The target is a head stabilization/decoration protein, with this sequence: MITAQYSDIVLGKVDSSDAGYNFKEMEITLTEHHHAGTVVTKTGTIANDDGSDVYGVLVDRALVKDAGKVHLAEPLQTGQKYKLVVAVHGVTFAKDKLLGSNGEAAKQAVIEKLEALGNKVHVQTLGEE

The starting design is an 81-residue minibinder: GDREFLRFVYDILKAYRDGKASDEDIVNIEFPLMQNYMPDDPKLRISIRIAFFELLDGVKSKEDLIRRVEKVLRFLERLLQ

Co-folded model of the target and the binder:
Amino acid sequence: MITAQYSDIVLGKVDSSDAGYNFKEMEITLTEHHHAGTVVTKTGTIANDDGSDVYGVLVDRALVKDAGKVHLAEPLQTGQKYKLVVAVHGVTFAKDKLLGSNGEAAKQAVIEKLEALGNKVHVQTLGEE
Amino acid sequence: GDREFLRFVYDILKAYRDGKASDEDIVNIEFPLMQNYMPDDPKLRISIRIAFFELLDGVKSKEDLIRRVEKVLRFLERLLQ
């Protein structure tokens, strides 16, 4: 897998007629460490590794690099602001796809905060995928 | 307005179901179009964004895509009543 897709990150969600329960659209100033799976704050910055300011997980397909194409229109650019989709409540995430500071794997405190906010973080066994 | 835009999206998906539009017509609606169109209702924006994520992600066959398109058409019909 070249890049994480929406379904690589979001394994499930609480069934709701209101997608606004699970997801929010946020204006985010893109940095080189914003990827599909990045955990963010309420302002769209990358969440602190201690989990104190976790809001949700970036899941927007615009952040997923298409392995057979360049992209839909053009690559998103760092420093520019985009309206991106963040998963915030009632969502089951794949643990191994979650990212924190510096593009590194999300720390345990971040994962615990996501769960405290009403999500589930699924631990995948090596080779299950 | 917002309803006219939703009707446009609906008409393209219906054309696809009926064999009168291509896979590319669906892909071209998703991200670039949504970035340039901003409904006043943020629940409407997010619902459409998620519907298209689920429409396009991991499609296994033409039959699978048509089934997903039919699901999105039912969703849009509720919005367009």

The site on the target mixes nonpolar side chains, including Tyr6, Phe23, Leu72, Leu76 and Val85, with charged ones, including Asp18, Glu25, Asp60 and Arg61. The binder meets it mainly through its second and third helices.

Every structure and binding effect here is computed, not measured. Each mutant is compared with the parent, the best design up to that point.

What happens on changing the binder's glutamate 30 to glutamine, methionine 34 to leucine and lysine 43 to serine? In helix 2, Glu30 forms a salt bridge with target Arg61 and Met34 has no lasting contact. Loop residue Lys43 pairs with target Asp18.

Prediction: The mutant ranks worse. Gln30 rests against target Leu72, Ser43 hydrogen-bonds to target Asp18, and Leu34 stays unengaged. Losing the salt bridges may be the cost, but no one substitution can be blamed.

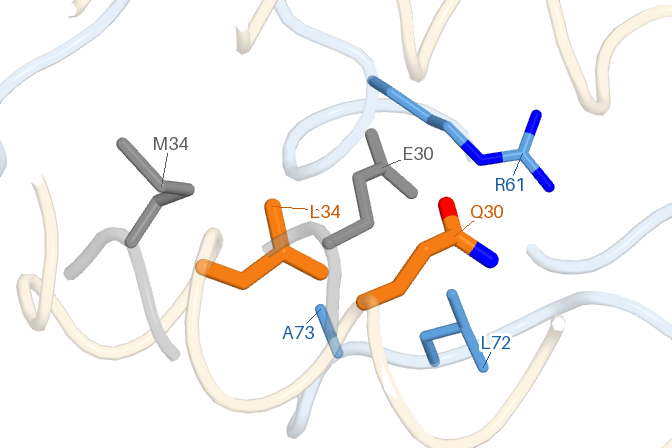
Glutamate 30 to glutamine and methionine 34 to leucine near target Arg61, Leu72 and Ala73, with old side chains gray, new ones orange and target residues blue. Only one of the repeated predictions is pictured each time, with dashes for its possible hydrogen bonds; the discussion ignores those that don't recur across predictions.

What about arginine 45 to asparagine? Arg45, in helix 3, makes a salt bridge to target Glu25.

Prediction: Predicted binding is about the same, and the parent stays. Asn45 hydrogen-bonds to the same glutamate while the binder gains contacts with target Lys83, which may compensate.

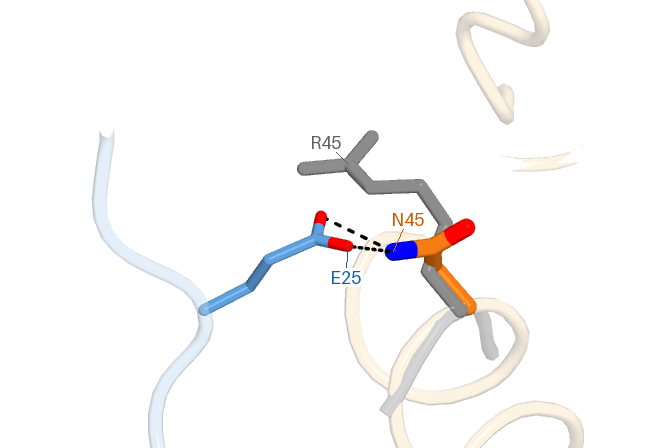
Arginine 45 to asparagine, beside target Glu25.

How does glutamate 30 to isoleucine fare? This puts a branched hydrocarbon in place of the acid paired with target Arg61.

Prediction: Predicted affinity is lower, and the binder cannot be placed reliably. A plausible reason is that isoleucine offers the arginine no complementary charge.

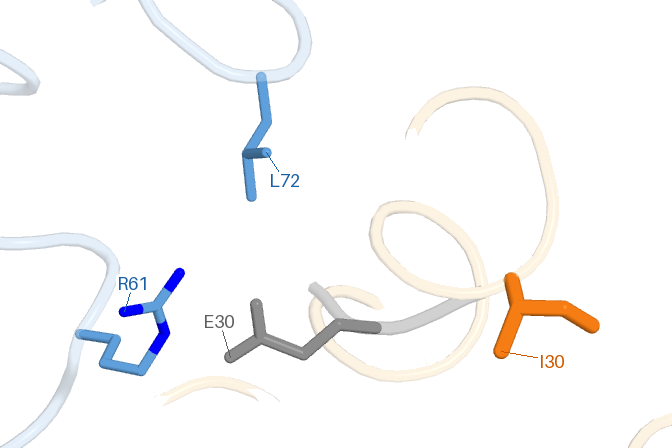
Glutamate 30 to isoleucine, overlaid on the parent's pose near target Arg61 and Leu72.

What comes of combining aspartate 40 to glutamate, isoleucine 46 to threonine and phenylalanine 53 to aspartate? Loop residue Asp40 has no regular partner. In helix 3, Ile46 touches target Ala19, Phe23 and Val85, while Phe53 lies against target Tyr6, Asp60, Arg61 and Val85.

Prediction: The combination is computed to be unfavorable, with no dependable bound structure. Making two hydrophobic interface residues polar probably costs packing, though the effects cannot be separated.

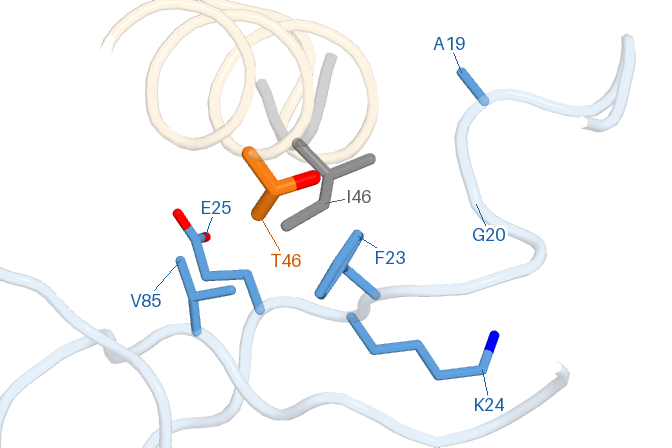
Isoleucine 46 to threonine, with target Ala19, Phe23 and Val85.

And leucine 55 to tyrosine? Leu55 sits in helix 3 and makes no consistent contact with the target.

Prediction: Predicted binding is far stronger, and this mutant becomes the parent. Tyr55 does not engage the target either. Elsewhere, binder Asp23, Asn28 and Gln35 gain contacts with target Val70, Ala73 and Tyr82, respectively, while binder Glu30 loses its salt bridge. The tyrosine may adjust how the helices sit, but direct contacts do not explain the gain.

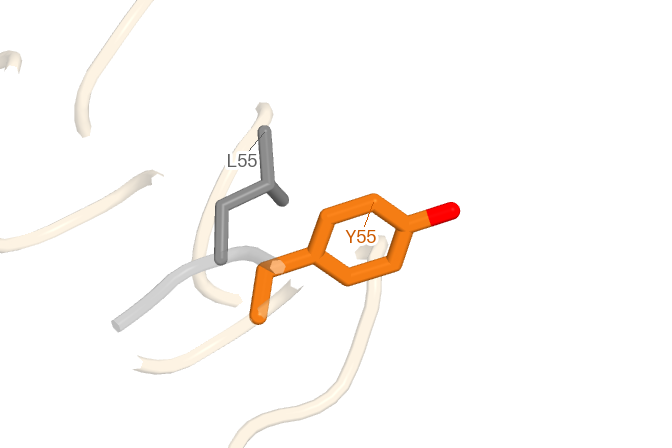
Leucine 55 to tyrosine, with no target residue close enough to draw.

What if aspartate 23 to phenylalanine, lysine 43 to tyrosine and aspartate 57 to leucine come together? Asp23, in helix 2, touches target Val70, and Lys43 pairs with target Asp18. Asp57, in helix 3, hydrogen-bonds to target Tyr6 and Ser7 and forms a salt bridge with target Arg61.

Prediction: This mutant ranks far worse, and its position on the target is uncertain. Leucine cannot reproduce the polar network of Asp57, a likely cause, although the other substitutions may contribute.

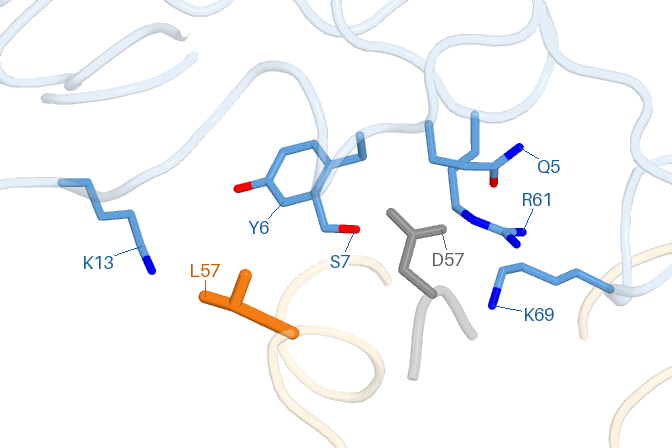
Aspartate 57 to leucine, overlaid on the parent's pose near target Tyr6, Ser7 and Arg61.

What does phenylalanine 53 to aspartate do alone? The ring lies among target Tyr6, Asp60, Arg61 and Val85.

Prediction: The modelled interface deteriorates sharply. Asp53 still touches target Tyr6 and gains a salt bridge to Arg61, but no longer reaches Asp60 or Val85. A new charge pair apparently cannot replace the ring's broad nonpolar surface.

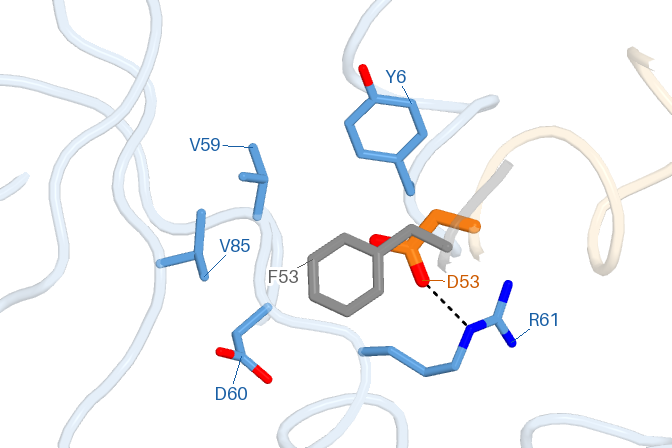
Phenylalanine 53 to aspartate, among target Tyr6, Asp60, Arg61 and Val85.

How about lysine 43 to serine by itself? The lysine reaches from its loop to form a salt bridge with target Asp18.

Prediction: Predicted affinity hardly moves, and the substitution is not kept. Ser43 hydrogen-bonds to the same aspartate, which seems to serve about as well.

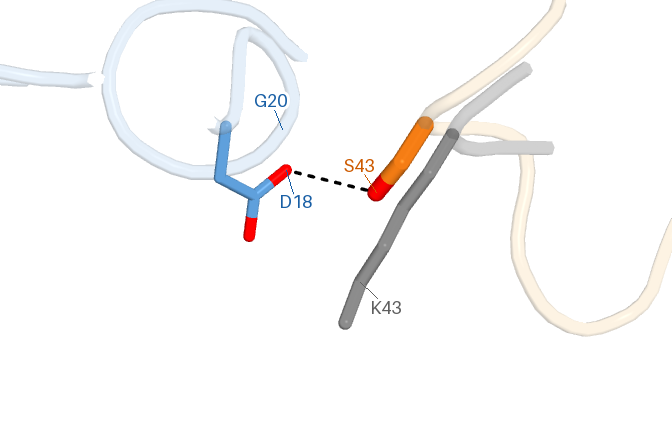
Lysine 43 to serine, near target Asp18 and Gly20.

What is the effect of serine 47 to asparagine? Ser47, in helix 3, only grazes target Ala19.

Prediction: The mutant ranks about level with the parent, which stays. Asn47 leans on that alanine and hydrogen-bonds to its backbone. The new bond may only repay the cost of taking the amide out of water.

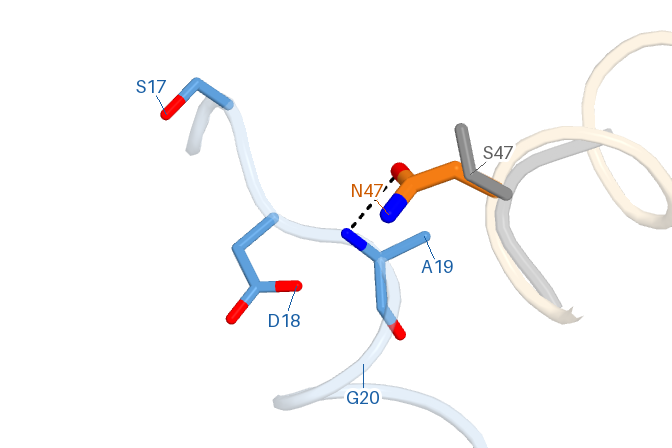
Serine 47 to asparagine, near target Asp18 and Ala19.

What follows from phenylalanine 53 to glutamate? Glutamate has a longer reach than aspartate toward the ring's partners, target Tyr6, Asp60, Arg61 and Val85.

Prediction: Predicted binding is much weaker. Glu53 touches target Tyr6 and hydrogen-bonds to the backbone of Arg61, but loses Val85 and brings its negative charge near Asp60. Both acids give up aromatic packing, the likely shared problem.

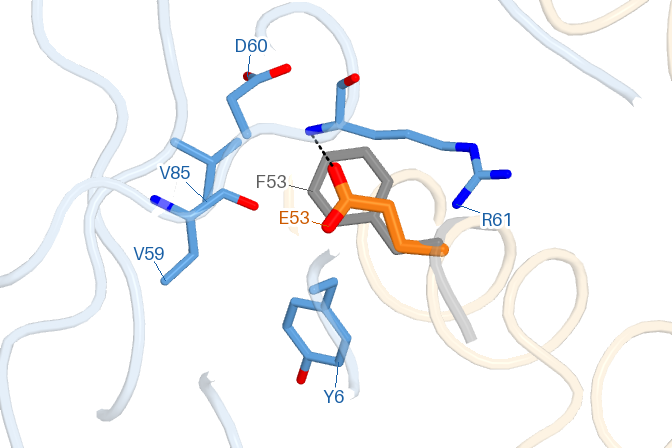
Phenylalanine 53 to glutamate, among target Tyr6, Asp60, Arg61 and Val85.

How do proline 32 to lysine, serine 47 to asparagine and valine 69 to isoleucine fare together? The binder's Pro32, in helix 2, and Val69, in helix 4, lack stable target contacts, while Ser47 brushes target Ala19.

Prediction: The modelled interface improves, and all three substitutions pass into the new parent. Asn47 hydrogen-bonds to target Asp18 and the Ala19 backbone, and binder Met34 now meets target Ala62 and Leu76. Lys32 and Ile69 stay off the interface. Since Asn47 alone makes little difference, the gain probably needs at least one of them, perhaps because removing a proline eases helix formation.

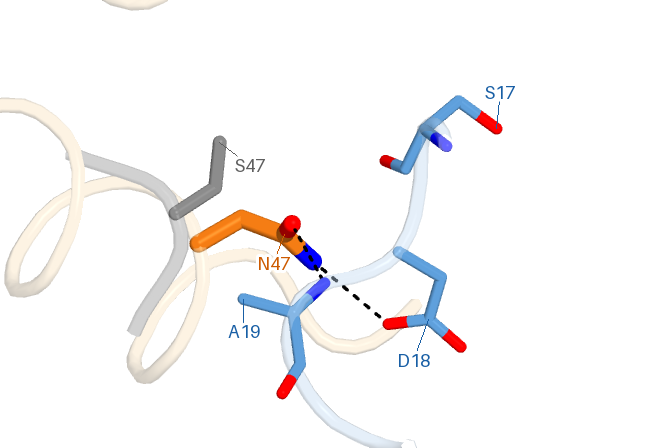
Serine 47 to asparagine, with target Ser17, Asp18 and Ala19.

What does arginine 45 to asparagine do in this parent? Arg45 still lies against target Glu25 in a salt bridge.

Prediction: This time it ranks worse. Asn45 again hydrogen-bonds to the glutamate, but the earlier gains at target Lys83 do not recur, and binder Leu56 loses a backbone hydrogen bond to target Arg61. The price of losing the charge seems to depend on the surrounding interface.

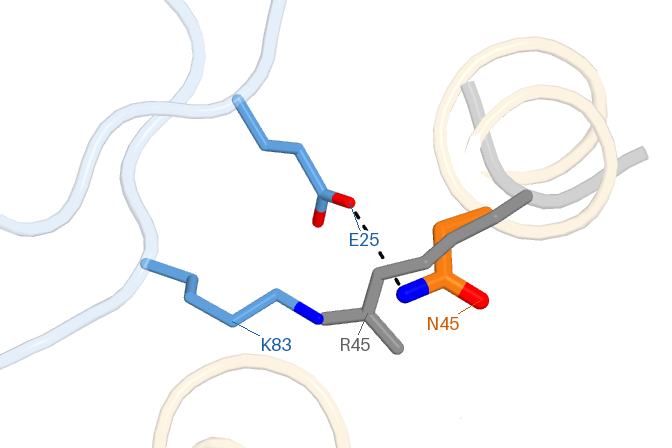
Arginine 45 to asparagine, near target Glu25 and Lys83.

What about methionine 34 to aspartate? Met34 now nestles against target Ala62, Leu76 and Tyr82, and its backbone hydrogen-bonds to that of target Lys83.

Prediction: Predicted affinity is far lower. Asp34 touches target Lys83 but leaves the nonpolar patch and sits near target Glu25 and Asp60. Lost packing and charge repulsion probably both count.

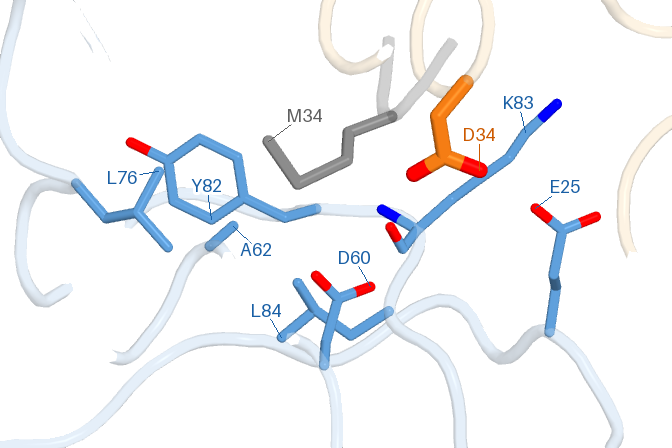
Methionine 34 to aspartate, with target Glu25, Asp60, Ala62, Leu76, Tyr82 and Lys83.

What results from leucine 33 to lysine, lysine 43 to leucine and leucine 56 to phenylalanine? Leu33, in helix 2, skims target Lys83, and Lys43 touches target Asp18. Leu56, in helix 3, meets target Arg61 through packing and a backbone hydrogen bond.

Prediction: The set is computed to be strongly unfavorable. Lys33 finds no lasting partner, Leu43 touches target Asp18 and Gly20, and Phe56 adds target Val70. Binder Met34 loses target Ala62 and Leu76, which may matter, but the responsible substitution is unclear.

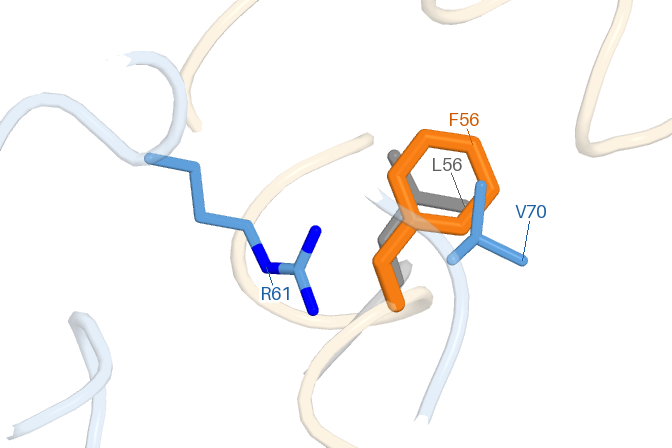
Leucine 56 to phenylalanine, near target Arg61 and Val70.

And aspartate 40 to glutamate, aspartate 41 to asparagine and arginine 68 to lysine? Neither loop aspartate holds a target contact, and Arg68, in helix 4, only just reaches target Ser17.

Prediction: Predicted binding is essentially unchanged, so the parent stays. Glu40 and Asn41 remain unengaged and Lys68 keeps the glancing contact, as might be expected of mild changes at the periphery.

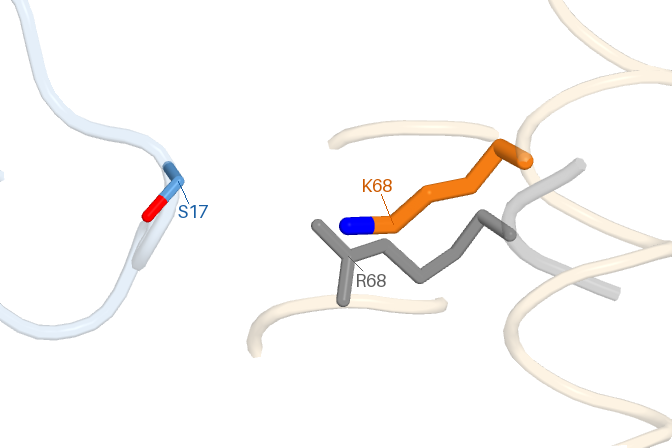
Arginine 68 to lysine, beside target Ser17.

What happens with glutamate 30 to arginine? In this parent, Glu30 sits near the like charge of target Asp60.

Prediction: The mutant ranks far worse and yields no trustworthy pose, so contacts cannot explain it. Reversing the charge might seem to relieve repulsion, but a bulky positive side chain could instead conflict with neighboring target Arg61.

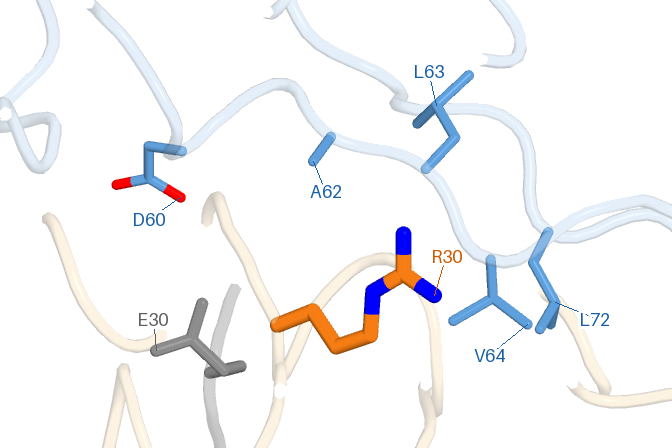
Glutamate 30 to arginine, near target Asp60, Ala62 and Leu72.

The best design overall has this sequence: GDREFLRFVYDILKAYRDGKASDEDIVNIEFKLMQNYMPDDPKLRINIRIAFFEYLDGVKSKEDLIRRIEKVLRFLERLLQ

It carries proline 32 to lysine, serine 47 to asparagine, leucine 55 to tyrosine and valine 69 to isoleucine. Its interface is confidently modelled, and its predicted binding is far stronger than the starting design's.

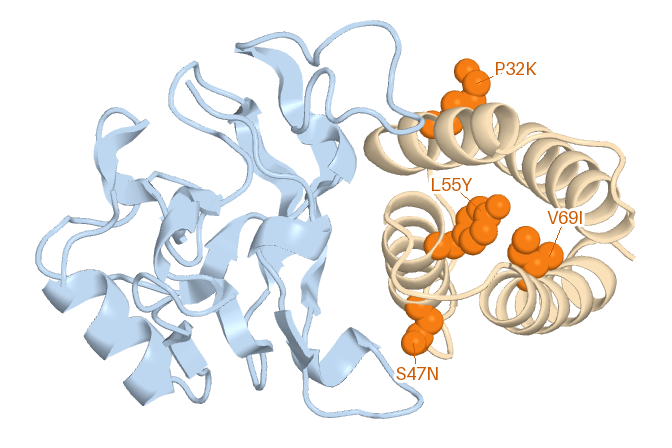
The final complex, with the target pale blue, the binder pale orange and side chains that differ from the start as orange spheres.

What does this target want from a binder? The predictions favor hydrophobic anchors: an aromatic ring at binder position 53 against target Tyr6, Arg61 and Val85, and methionine at 34 against target Ala62, Leu76 and Tyr82. Binder Phe31, Ile46 and Ile50 extend the nonpolar surface, though none is tested alone.

Around those anchors, the favored design pairs Arg45 and the untested Arg49 with the target's acidic patch at Glu25 and Asp60, and Asp57 with target Ser7 and Arg61. Binder position 43 accepts lysine or serine, and 47 serine or asparagine. Away from direct contact, the predictions favor Tyr55, as well as Lys32 and Ile69 in combination with Asn47.

They argue against acids at binder positions 34 and 53, even when a new salt bridge is on offer, and against replacing Glu30 with isoleucine or arginine.